# Redesigning a minibinder against an Enterocloster cell wall-binding protein

The target is a cell wall-binding protein from Enterocloster, possibly a single domain of it. The site lies mostly on β-strands, where aromatic and aliphatic side chains sit among polar and charged ones, with neighbouring loops and one helix also contributing.

Target sequence: MKKIRVAGWMTGMGAAAAVLALSAQTAWAGSWIEEPMGWFYEKDDGETVRGWNQINGIWYYMDTETGVWQKEPAINRANAPYLMENMMAEAGLYQDEEKEMEYRVQYETKDTIEVLAGWEEKPGVFHSVNTFEINKKTKTAISSVTKEEYGVY

Starting binder, 88 residues: MPEPPLSAEEARERLQEVLRALEQGEISSEEALRRMREVLERYAAGGDEEVADVLEQFEESFAENREYPDREMLRRALEAFARLLEER

Predicted complex (target, then binder):
């Protein structure tokens, strides 16, 4: 979102970077930087983030070699939990304020990923309340409980 | 003499029977898991490495999470494996 911060336009320059510098809710204090090759997130110490990072409540995947934000990360076992968290947050499907929903891959086939949704009742004991089947071709997930389908991006 | 491997069609049919028995309350979740494993292992013995791998992943996840016997989880798993076999 462009920062609608003000009387008047923002000083427009670095609008996205300035906007993202206001992300005080991130695990990493830093700023979004737009370059010709794409978007980066630069920490206050000057280093750009790589891999999965949660910024202002949303997971972002940065190419591990270049740091460039990937809008559609690969749909695989390693990425599925982050895709599910973003999907649920975007859909407004928050369940229980006392419990933090976790997503764990149960198995992966050539075409699908089966994901458990639930929480850890106590160490080593997971309570699953839903499962999702992610379809790698359609880039969607279907809830086994509601049968509703959601995009994973 | 060891039992011959199941065909995909036979395995799918047996998984659907296990699912029906579980849904009707005729067998426990523990018994459904045992039967599912037997069917899939006997099918995979014929050389389907993907199904063998998926079964191994499922069992590792099940053991690592120490879930309570979960009738609904097993029902979903039976449906998913039946779909996987249908494409064979």
């Amino acid at each position: 979102m462009k920062k609608i911060r003000v009387a008047g336009w923002m000083t427009g320059m670095g609008a996205a970077a300035a906007v993202l510098a206001l992300s005080a809710q991130t695990a990493w204090a830093g700023s979004w930087i737009e370059e010709p090759m794409g978007w980066f997130y630069e920490k206050d110490d000057g280093e750009t983030v790589r891999g999965w990072n949660q910024i202002n409540g949303i997971w972002y995947y940065m190419d591990t070699e270049t740091g460039v934000w990937q809008k559609e990360p690969a749909i695989n076992r390693a990425n599925a939990p982050y895709l599910m968290e973003n999907m649920m947050a975007e859909a407004g499907l928050y369940q229980d304020e006392e419990k933090e929903m976790e997503y764990r891959v149960q198995y992966e086939t050539k075409d699908t990923i089966e994901v458990l949704a639930g929480w850890e009742e106590k160490p080593g004991v997971f309570h699953s309340v839903n499962t999702f089947e992610i379809n790698k071709k359609t880039k969607t997930a279907i809830s086994s409980v509601t049968k509703e389908e959601y995009g994973v991006y | 003499m060891p039992e011959p491997p199941l065909s995909a069609e036979e395995a799918r049919e047996r998984l659907q029977e296990v699912l029906r028995a579980l849904e009707q309350g005729e067998i426990s979740s523990e018994e459904a898991l045992r039967r599912m494993r037997e069917v899939l292992e006997r099918y995979a013995a014929g050389g389907d490495e993907e199904v063998a791998d998926v079964l191994e992943q499922f069992e590792e996840s099940f053991a690592e999470n120490r879930e309570y016997p979960d009738r609904e989880m097993l029902r979903r798993a039976l449906e998913a494996f039946a779909r996987l076999l249908e494409e064979r």

The binder meets the site mainly through helices 3 and 4 and the loop between them. All structures here are computed, and the binding outcomes are predictions drawn from them rather than measurements.

## Arg75Lys

Swapping in Arg75Lys is predicted to weaken binding relative to the starting design. In helix 4, Arg75 lies near the like-charged target Lys147, whereas lysine makes no lasting contact with the target. Removing an apparent repulsion ought to help, so the contacts do not explain the loss. The starting design remains the running best.

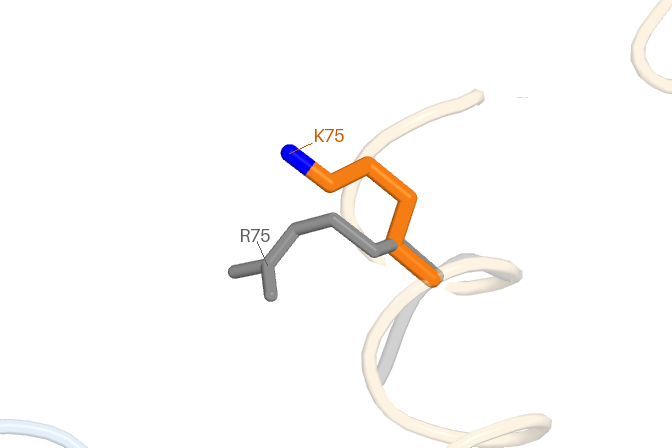
Arg75Lys, with the old binder laid onto the new pose, the old side chain gray and the new one orange; target residues, blue in close-ups, are too distant to appear. The close-ups each come from a single predicted structure, whose polar contacts are dashed; the text follows the consensus of the predictions, so the two can differ.

## Arg66Asn

Arg66Asn yields a binder expected to grip the target more firmly than the running best. Both side chains at this loop position only graze target Gly124 and Val125. Elsewhere, binder Glu72 and Glu87 gain salt bridges to target Lys147 and Lys110, respectively, so the benefit may be indirect, perhaps through loop geometry. The swap carries forward.

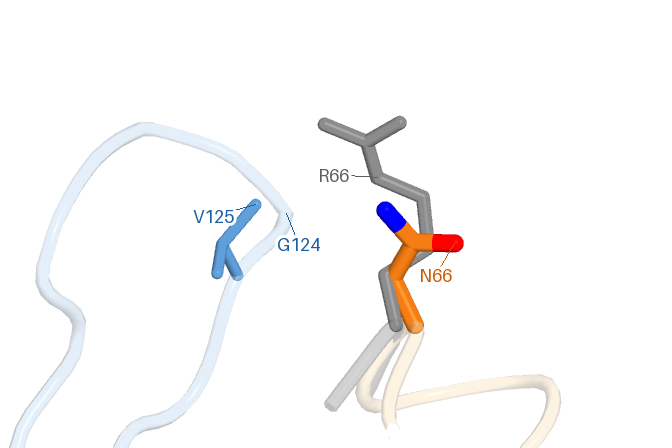
Arg66Asn beside target Gly124 and Val125.

## Val54Ala + Met73Ile + Ala80Phe

Val54Ala + Met73Ile + Ala80Phe renders the binder far less potent in the prediction. In helix 3, Val54 rests against target Tyr107 and Thr109, which alanine hardly reaches. In helix 4, position 73 stays in marginal contact, while Phe80 adds target Thr109 to alanine's contact with Tyr107. The pose shifts, and salt bridges to target Lys147 and Glu114 disappear. This candidate alone cannot apportion the blame, and it is dropped.

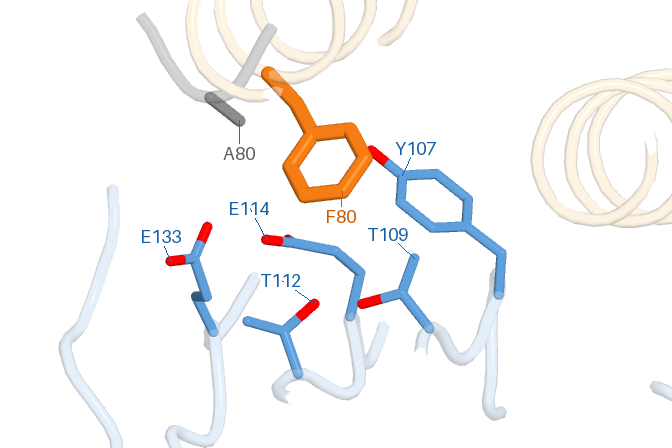
Ala80Phe with target Tyr107, Thr109, Thr112, Glu114 and Glu133.

## Val54Ala

The Val54Ala variant loses predicted affinity. Alanine retains contact with target Tyr107 but gives up Thr109. The binder shifts: its Phe58 leaves Tyr107, its Phe81 moves against that ring, and the bridge to target Lys147 breaks. Valine's branched side chain probably helps seat helix 3, and it stays.

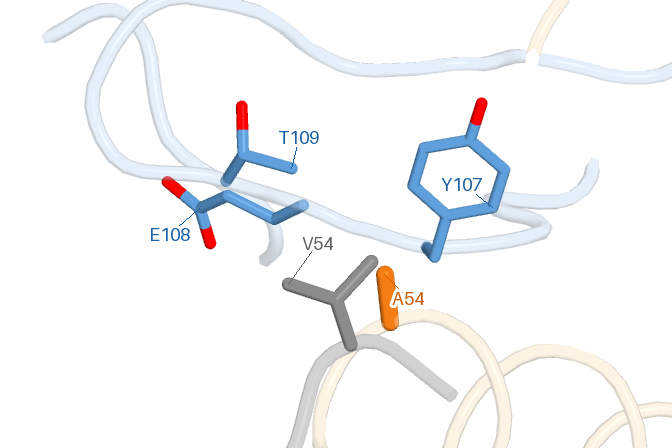
Val54Ala beside target Tyr107, Glu108 and Thr109.

## Val54Ala + Glu67Leu + Ala80Phe

Swapping in Val54Ala + Glu67Leu + Ala80Phe is expected to leave a weaker binder. In the loop, Leu67 settles against target Phe126, which glutamate only brushes. However, Ala54 scarcely reaches target Tyr107 and Thr109, and Phe80 gains contact with Thr109 as binder Leu84 loses it. The bridges to target Lys147 and Lys110 also go. Any benefit from leucine appears outweighed, and the running best stands.

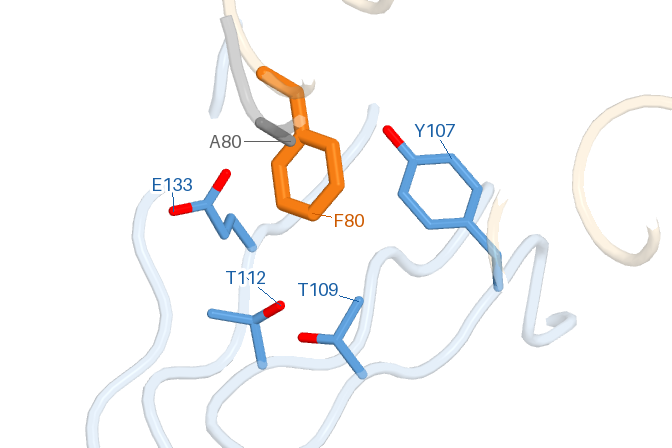
Ala80Phe with target Tyr107, Thr109, Thr112 and Glu133.

## Ala80Phe

Ala80Phe yields a binder modelled to grip less firmly than the running best. Alanine sits against target Tyr107, and phenylalanine extends to Thr109 as well. In exchange, binder Leu84 loses Thr109 and binder Glu72 loses its salt bridge. The ring may crowd a place where helix 4 already lies close to the target. Ala80 stays.

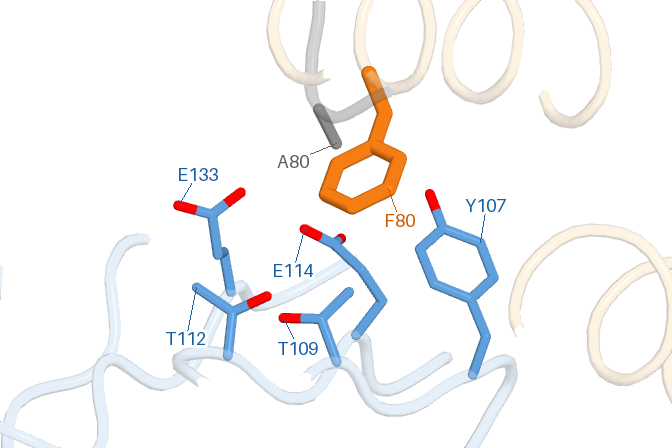
Ala80Phe among target Tyr107, Thr109, Thr112, Glu114 and Glu133.

## Ser61Tyr + Asn65Ile + Glu87Asp

Ser61Tyr + Asn65Ile + Glu87Asp is predicted to render the binder far less potent. In the running best, Ser61 lies against target Gln106, Asn65 hydrogen-bonds to target Arg104 and pairs backbones with Phe126, and Glu87 bridges to target Lys110. The candidate cannot be placed reliably, so its contacts are unknown. Added bulk, a lost amide and a shorter acid are all plausible causes. None of the swaps is kept.

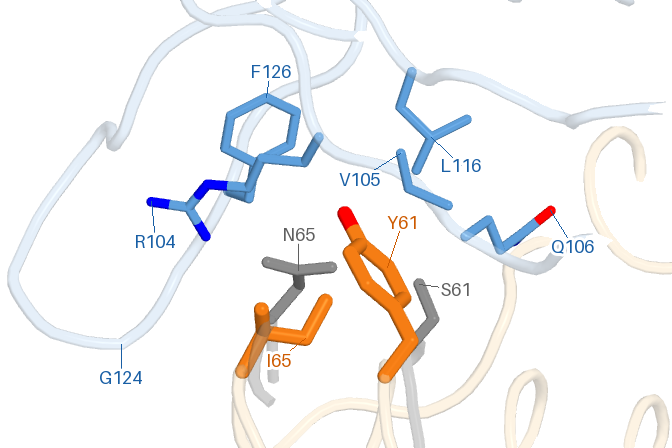
Ser61Tyr and Asn65Ile with target residues including Arg104, Gln106 and Phe126.

## Ala21Arg + Glu67Leu + Asp70Asn

The Ala21Arg + Glu67Leu + Asp70Asn variant gains predicted affinity. Glu67 only skims target Phe126, His127 and Ser128, whereas leucine nestles against target Leu116 and Phe126. Binder positions 21, in helix 1, and 70, in the loop, make no persistent target contact before or after. Elsewhere, binder Ser61 gains a hydrogen bond to target Gln106 and binder Glu72 meets target Ser144, while binder Glu50 loses its bond to the target Lys110 backbone.

Covering the hydrophobic patch is a plausible explanation, though leucine's effect is not isolated. All three swaps enter the running best.

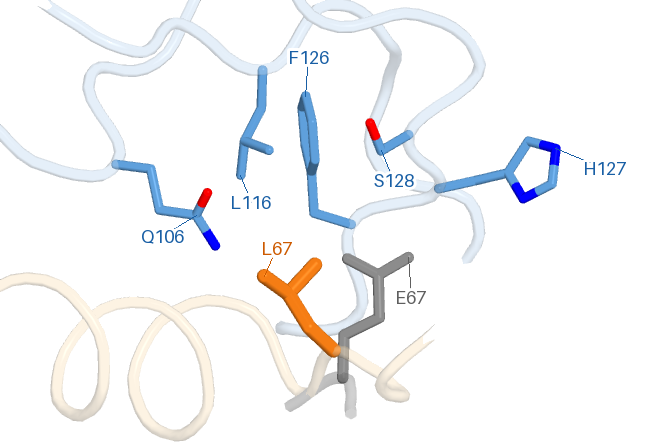
Glu67Leu with target Gln106, Leu116, Phe126, His127 and Ser128.

## Gln57Glu + Leu67Val + Glu87Asn

Swapping in Gln57Glu + Leu67Val + Glu87Asn leaves a far weaker binder in the model, with no dependable pose. In helix 3 of the running best, Gln57 lies against target Tyr107 and hydrogen-bonds to Arg77 and the Glu108 backbone. Glutamate lacks glutamine's hydrogen-bond donor, valine has less reach toward target Leu116 and Phe126, and asparagine cannot form the salt bridge to target Lys110. Any of these could matter, and the candidate is dropped.

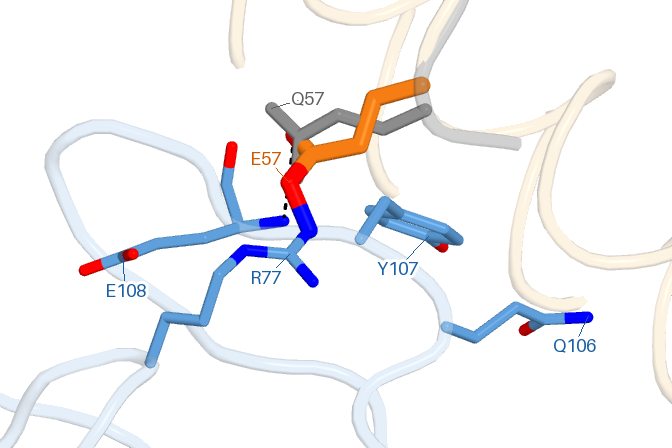
Gln57Glu with target Arg77, Gln106, Tyr107 and Glu108.

## Val54Ala on the updated running best

Val54Ala now yields a binder predicted to grip far less firmly. Alanine again keeps target Tyr107 and loses Thr109, and this time the binder adopts a different pose. This supports the inference that valine helps position helix 3, and Val54 stays.

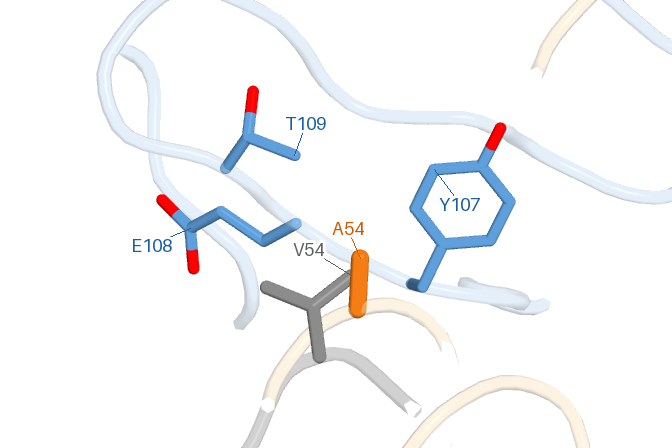
Val54Ala with target Tyr107, Glu108 and Thr109.

## Ala80Phe on the updated running best

Ala80Phe is expected to render this binder far less potent. The ring again spans target Tyr107 and Thr109 while binder Leu84 loses its contact. Binder Arg76 gains a salt bridge to target Glu133, but those to target Lys147 and Lys110 vanish. Crowding remains a likely reason, and the swap is discarded.

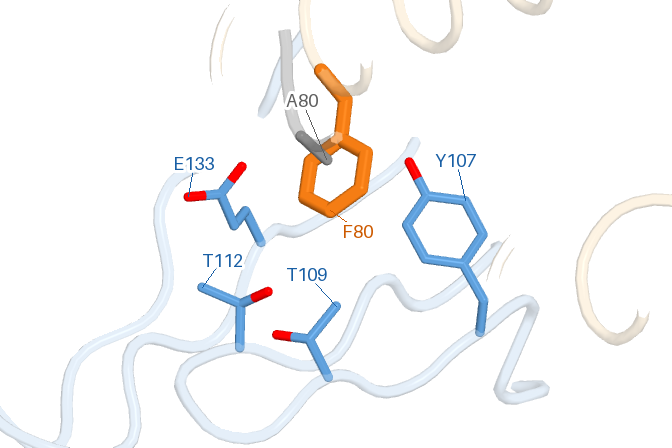
Ala80Phe beside target Tyr107, Thr109, Thr112 and Glu133.

## Phe58His + Glu72Ala + Arg76Ser

The Phe58His + Glu72Ala + Arg76Ser variant suffers a large loss of predicted affinity. In the running best, Phe58 covers target Gln106 and Tyr107, Glu72 bridges to target Lys147, and Arg76 bridges to target Glu114 and hydrogen-bonds to Thr131. A more polar ring on helix 3 and shortened side chains on helix 4 may loosen both helices' hold, but no trustworthy pose is available to check. The running best stands.

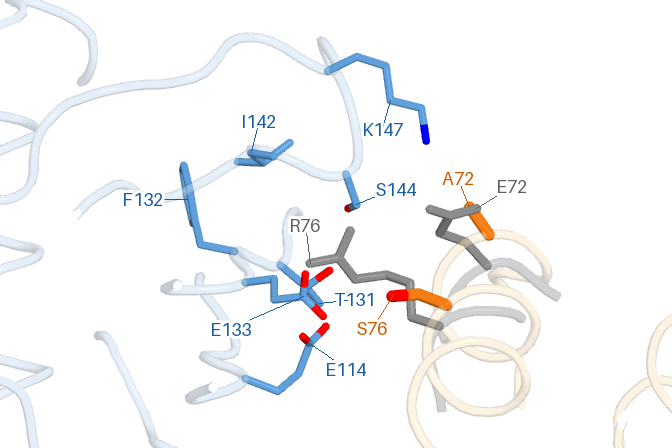
Arg76Ser and Glu72Ala, laid onto the earlier design's pose, with target residues including Glu114, Thr131, Ser144 and Lys147.

## Asn65Pro + Arg76Tyr + Leu84Ser

Swapping in Asn65Pro + Arg76Tyr + Leu84Ser is predicted to leave a much weaker binder, and its placement is uncertain. Proline lacks both the side-chain amide that meets target Arg104 and a backbone NH, and may disturb the pairing with target Phe126. Tyrosine cannot replace arginine's charge at target Glu114, and serine offers less nonpolar surface to target Thr109. These effects cannot be separated, and nothing carries forward.

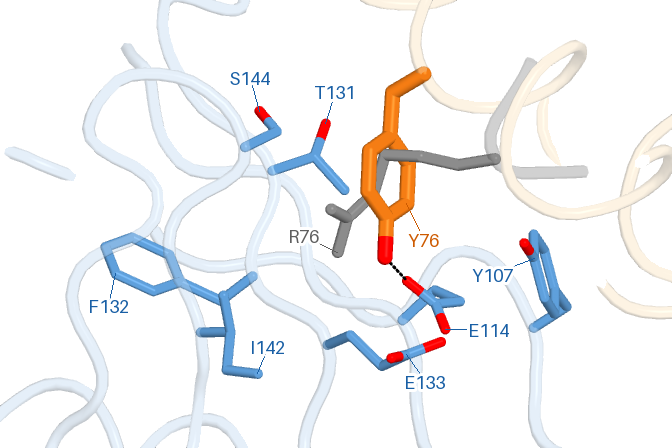
Arg76Tyr with target residues including Glu114, Thr131, Glu133 and Ser144.

## Met73Ile

Met73Ile yields a binder computed to grip about as firmly as the running best. Methionine grazes target Gln106, and isoleucine adds only glancing contacts with Leu116 and Thr131. Binder Glu50 regains its hydrogen bond as Ser61 loses its own. The position seems to tolerate either hydrophobic side chain, and Met73 stays.

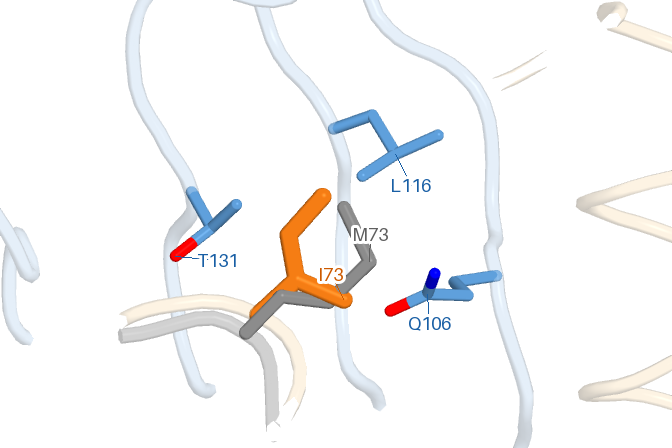
Met73Ile with target Gln106, Leu116 and Thr131.

## Glu72Asn

Glu72Asn is predicted to render the binder more potent. Glutamate rests against target Ser144 and bridges to Lys147; asparagine gives up the bridge and hydrogen-bonds to Ser144. Binder Asn70 and Arg75 gain hydrogen bonds to the target backbone at Ser128 and Ser144, respectively, and binder Arg76 adds a bridge to target Glu133.

The shorter, neutral side chain may let this end of helix 4 settle better, outweighing the binder's loss of the Ser61 hydrogen bond, Leu84 contact and Glu87 bridge. The swap is kept.

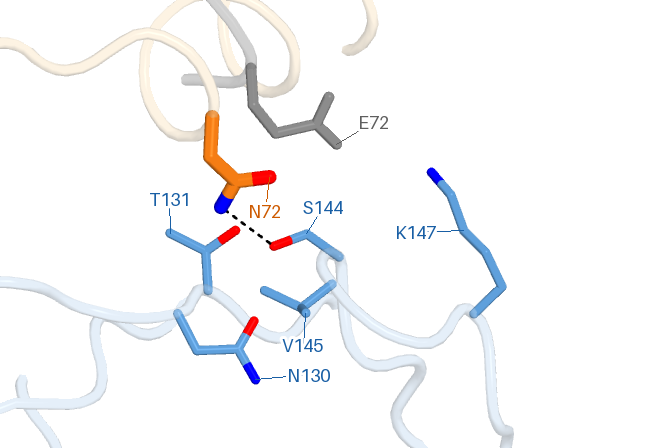
Glu72Asn with target Asn130, Thr131, Ser144, Val145 and Lys147.

## Ala21Arg + Arg66Asn + Glu67Leu + Asp70Asn + Glu72Asn

The overall best carries these five swaps. It is predicted to bind far better than the starting design, with a confidently modelled interface.

Final binder: MPEPPLSAEEARERLQEVLRRLEQGEISSEEALRRMREVLERYAAGGDEEVADVLEQFEESFAENNLYPNRNMLRRALEAFARLLEER

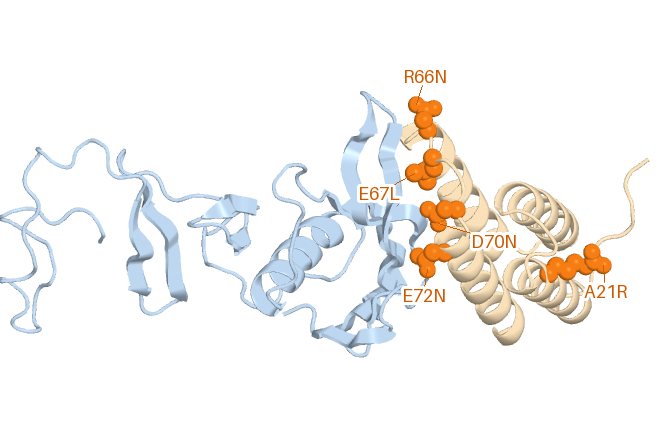
The final complex, with the target pale blue, the binder pale orange and side chains that differ from the start as orange spheres.

## What this target wants from a binder

The predictions favor a close fit around target Tyr107, supplied by the binder's branched Val54, aromatic Phe58, small Ala80 and hydrogen-bonding Gln57. Shrinking position 54 to alanine or enlarging position 80 to phenylalanine lowers predicted affinity in both backgrounds tested.

Around the binder's loop, the favored design places hydrophobic Leu67 against target Leu116 and Phe126, flanked by neutral amides. Binder Asn65, Asn66, Asn70 and Asn72 hydrogen-bond to target Arg104, Gly124, Ser128 and Ser144, respectively. Along helix 4, it keeps long, positive side chains: Arg76 pairs with target Glu114 and Glu133, and Arg83 with Glu133. Arginine is also preferred to lysine at position 75.

The predictions disfavor combinations that disturb binder Gln57, Phe58, Asn65 or Arg76, although none of these is tested alone. Position 73 accepts methionine or isoleucine, and the salt bridges to target Lys110 and Lys147 appear dispensable when other polar contacts take their place.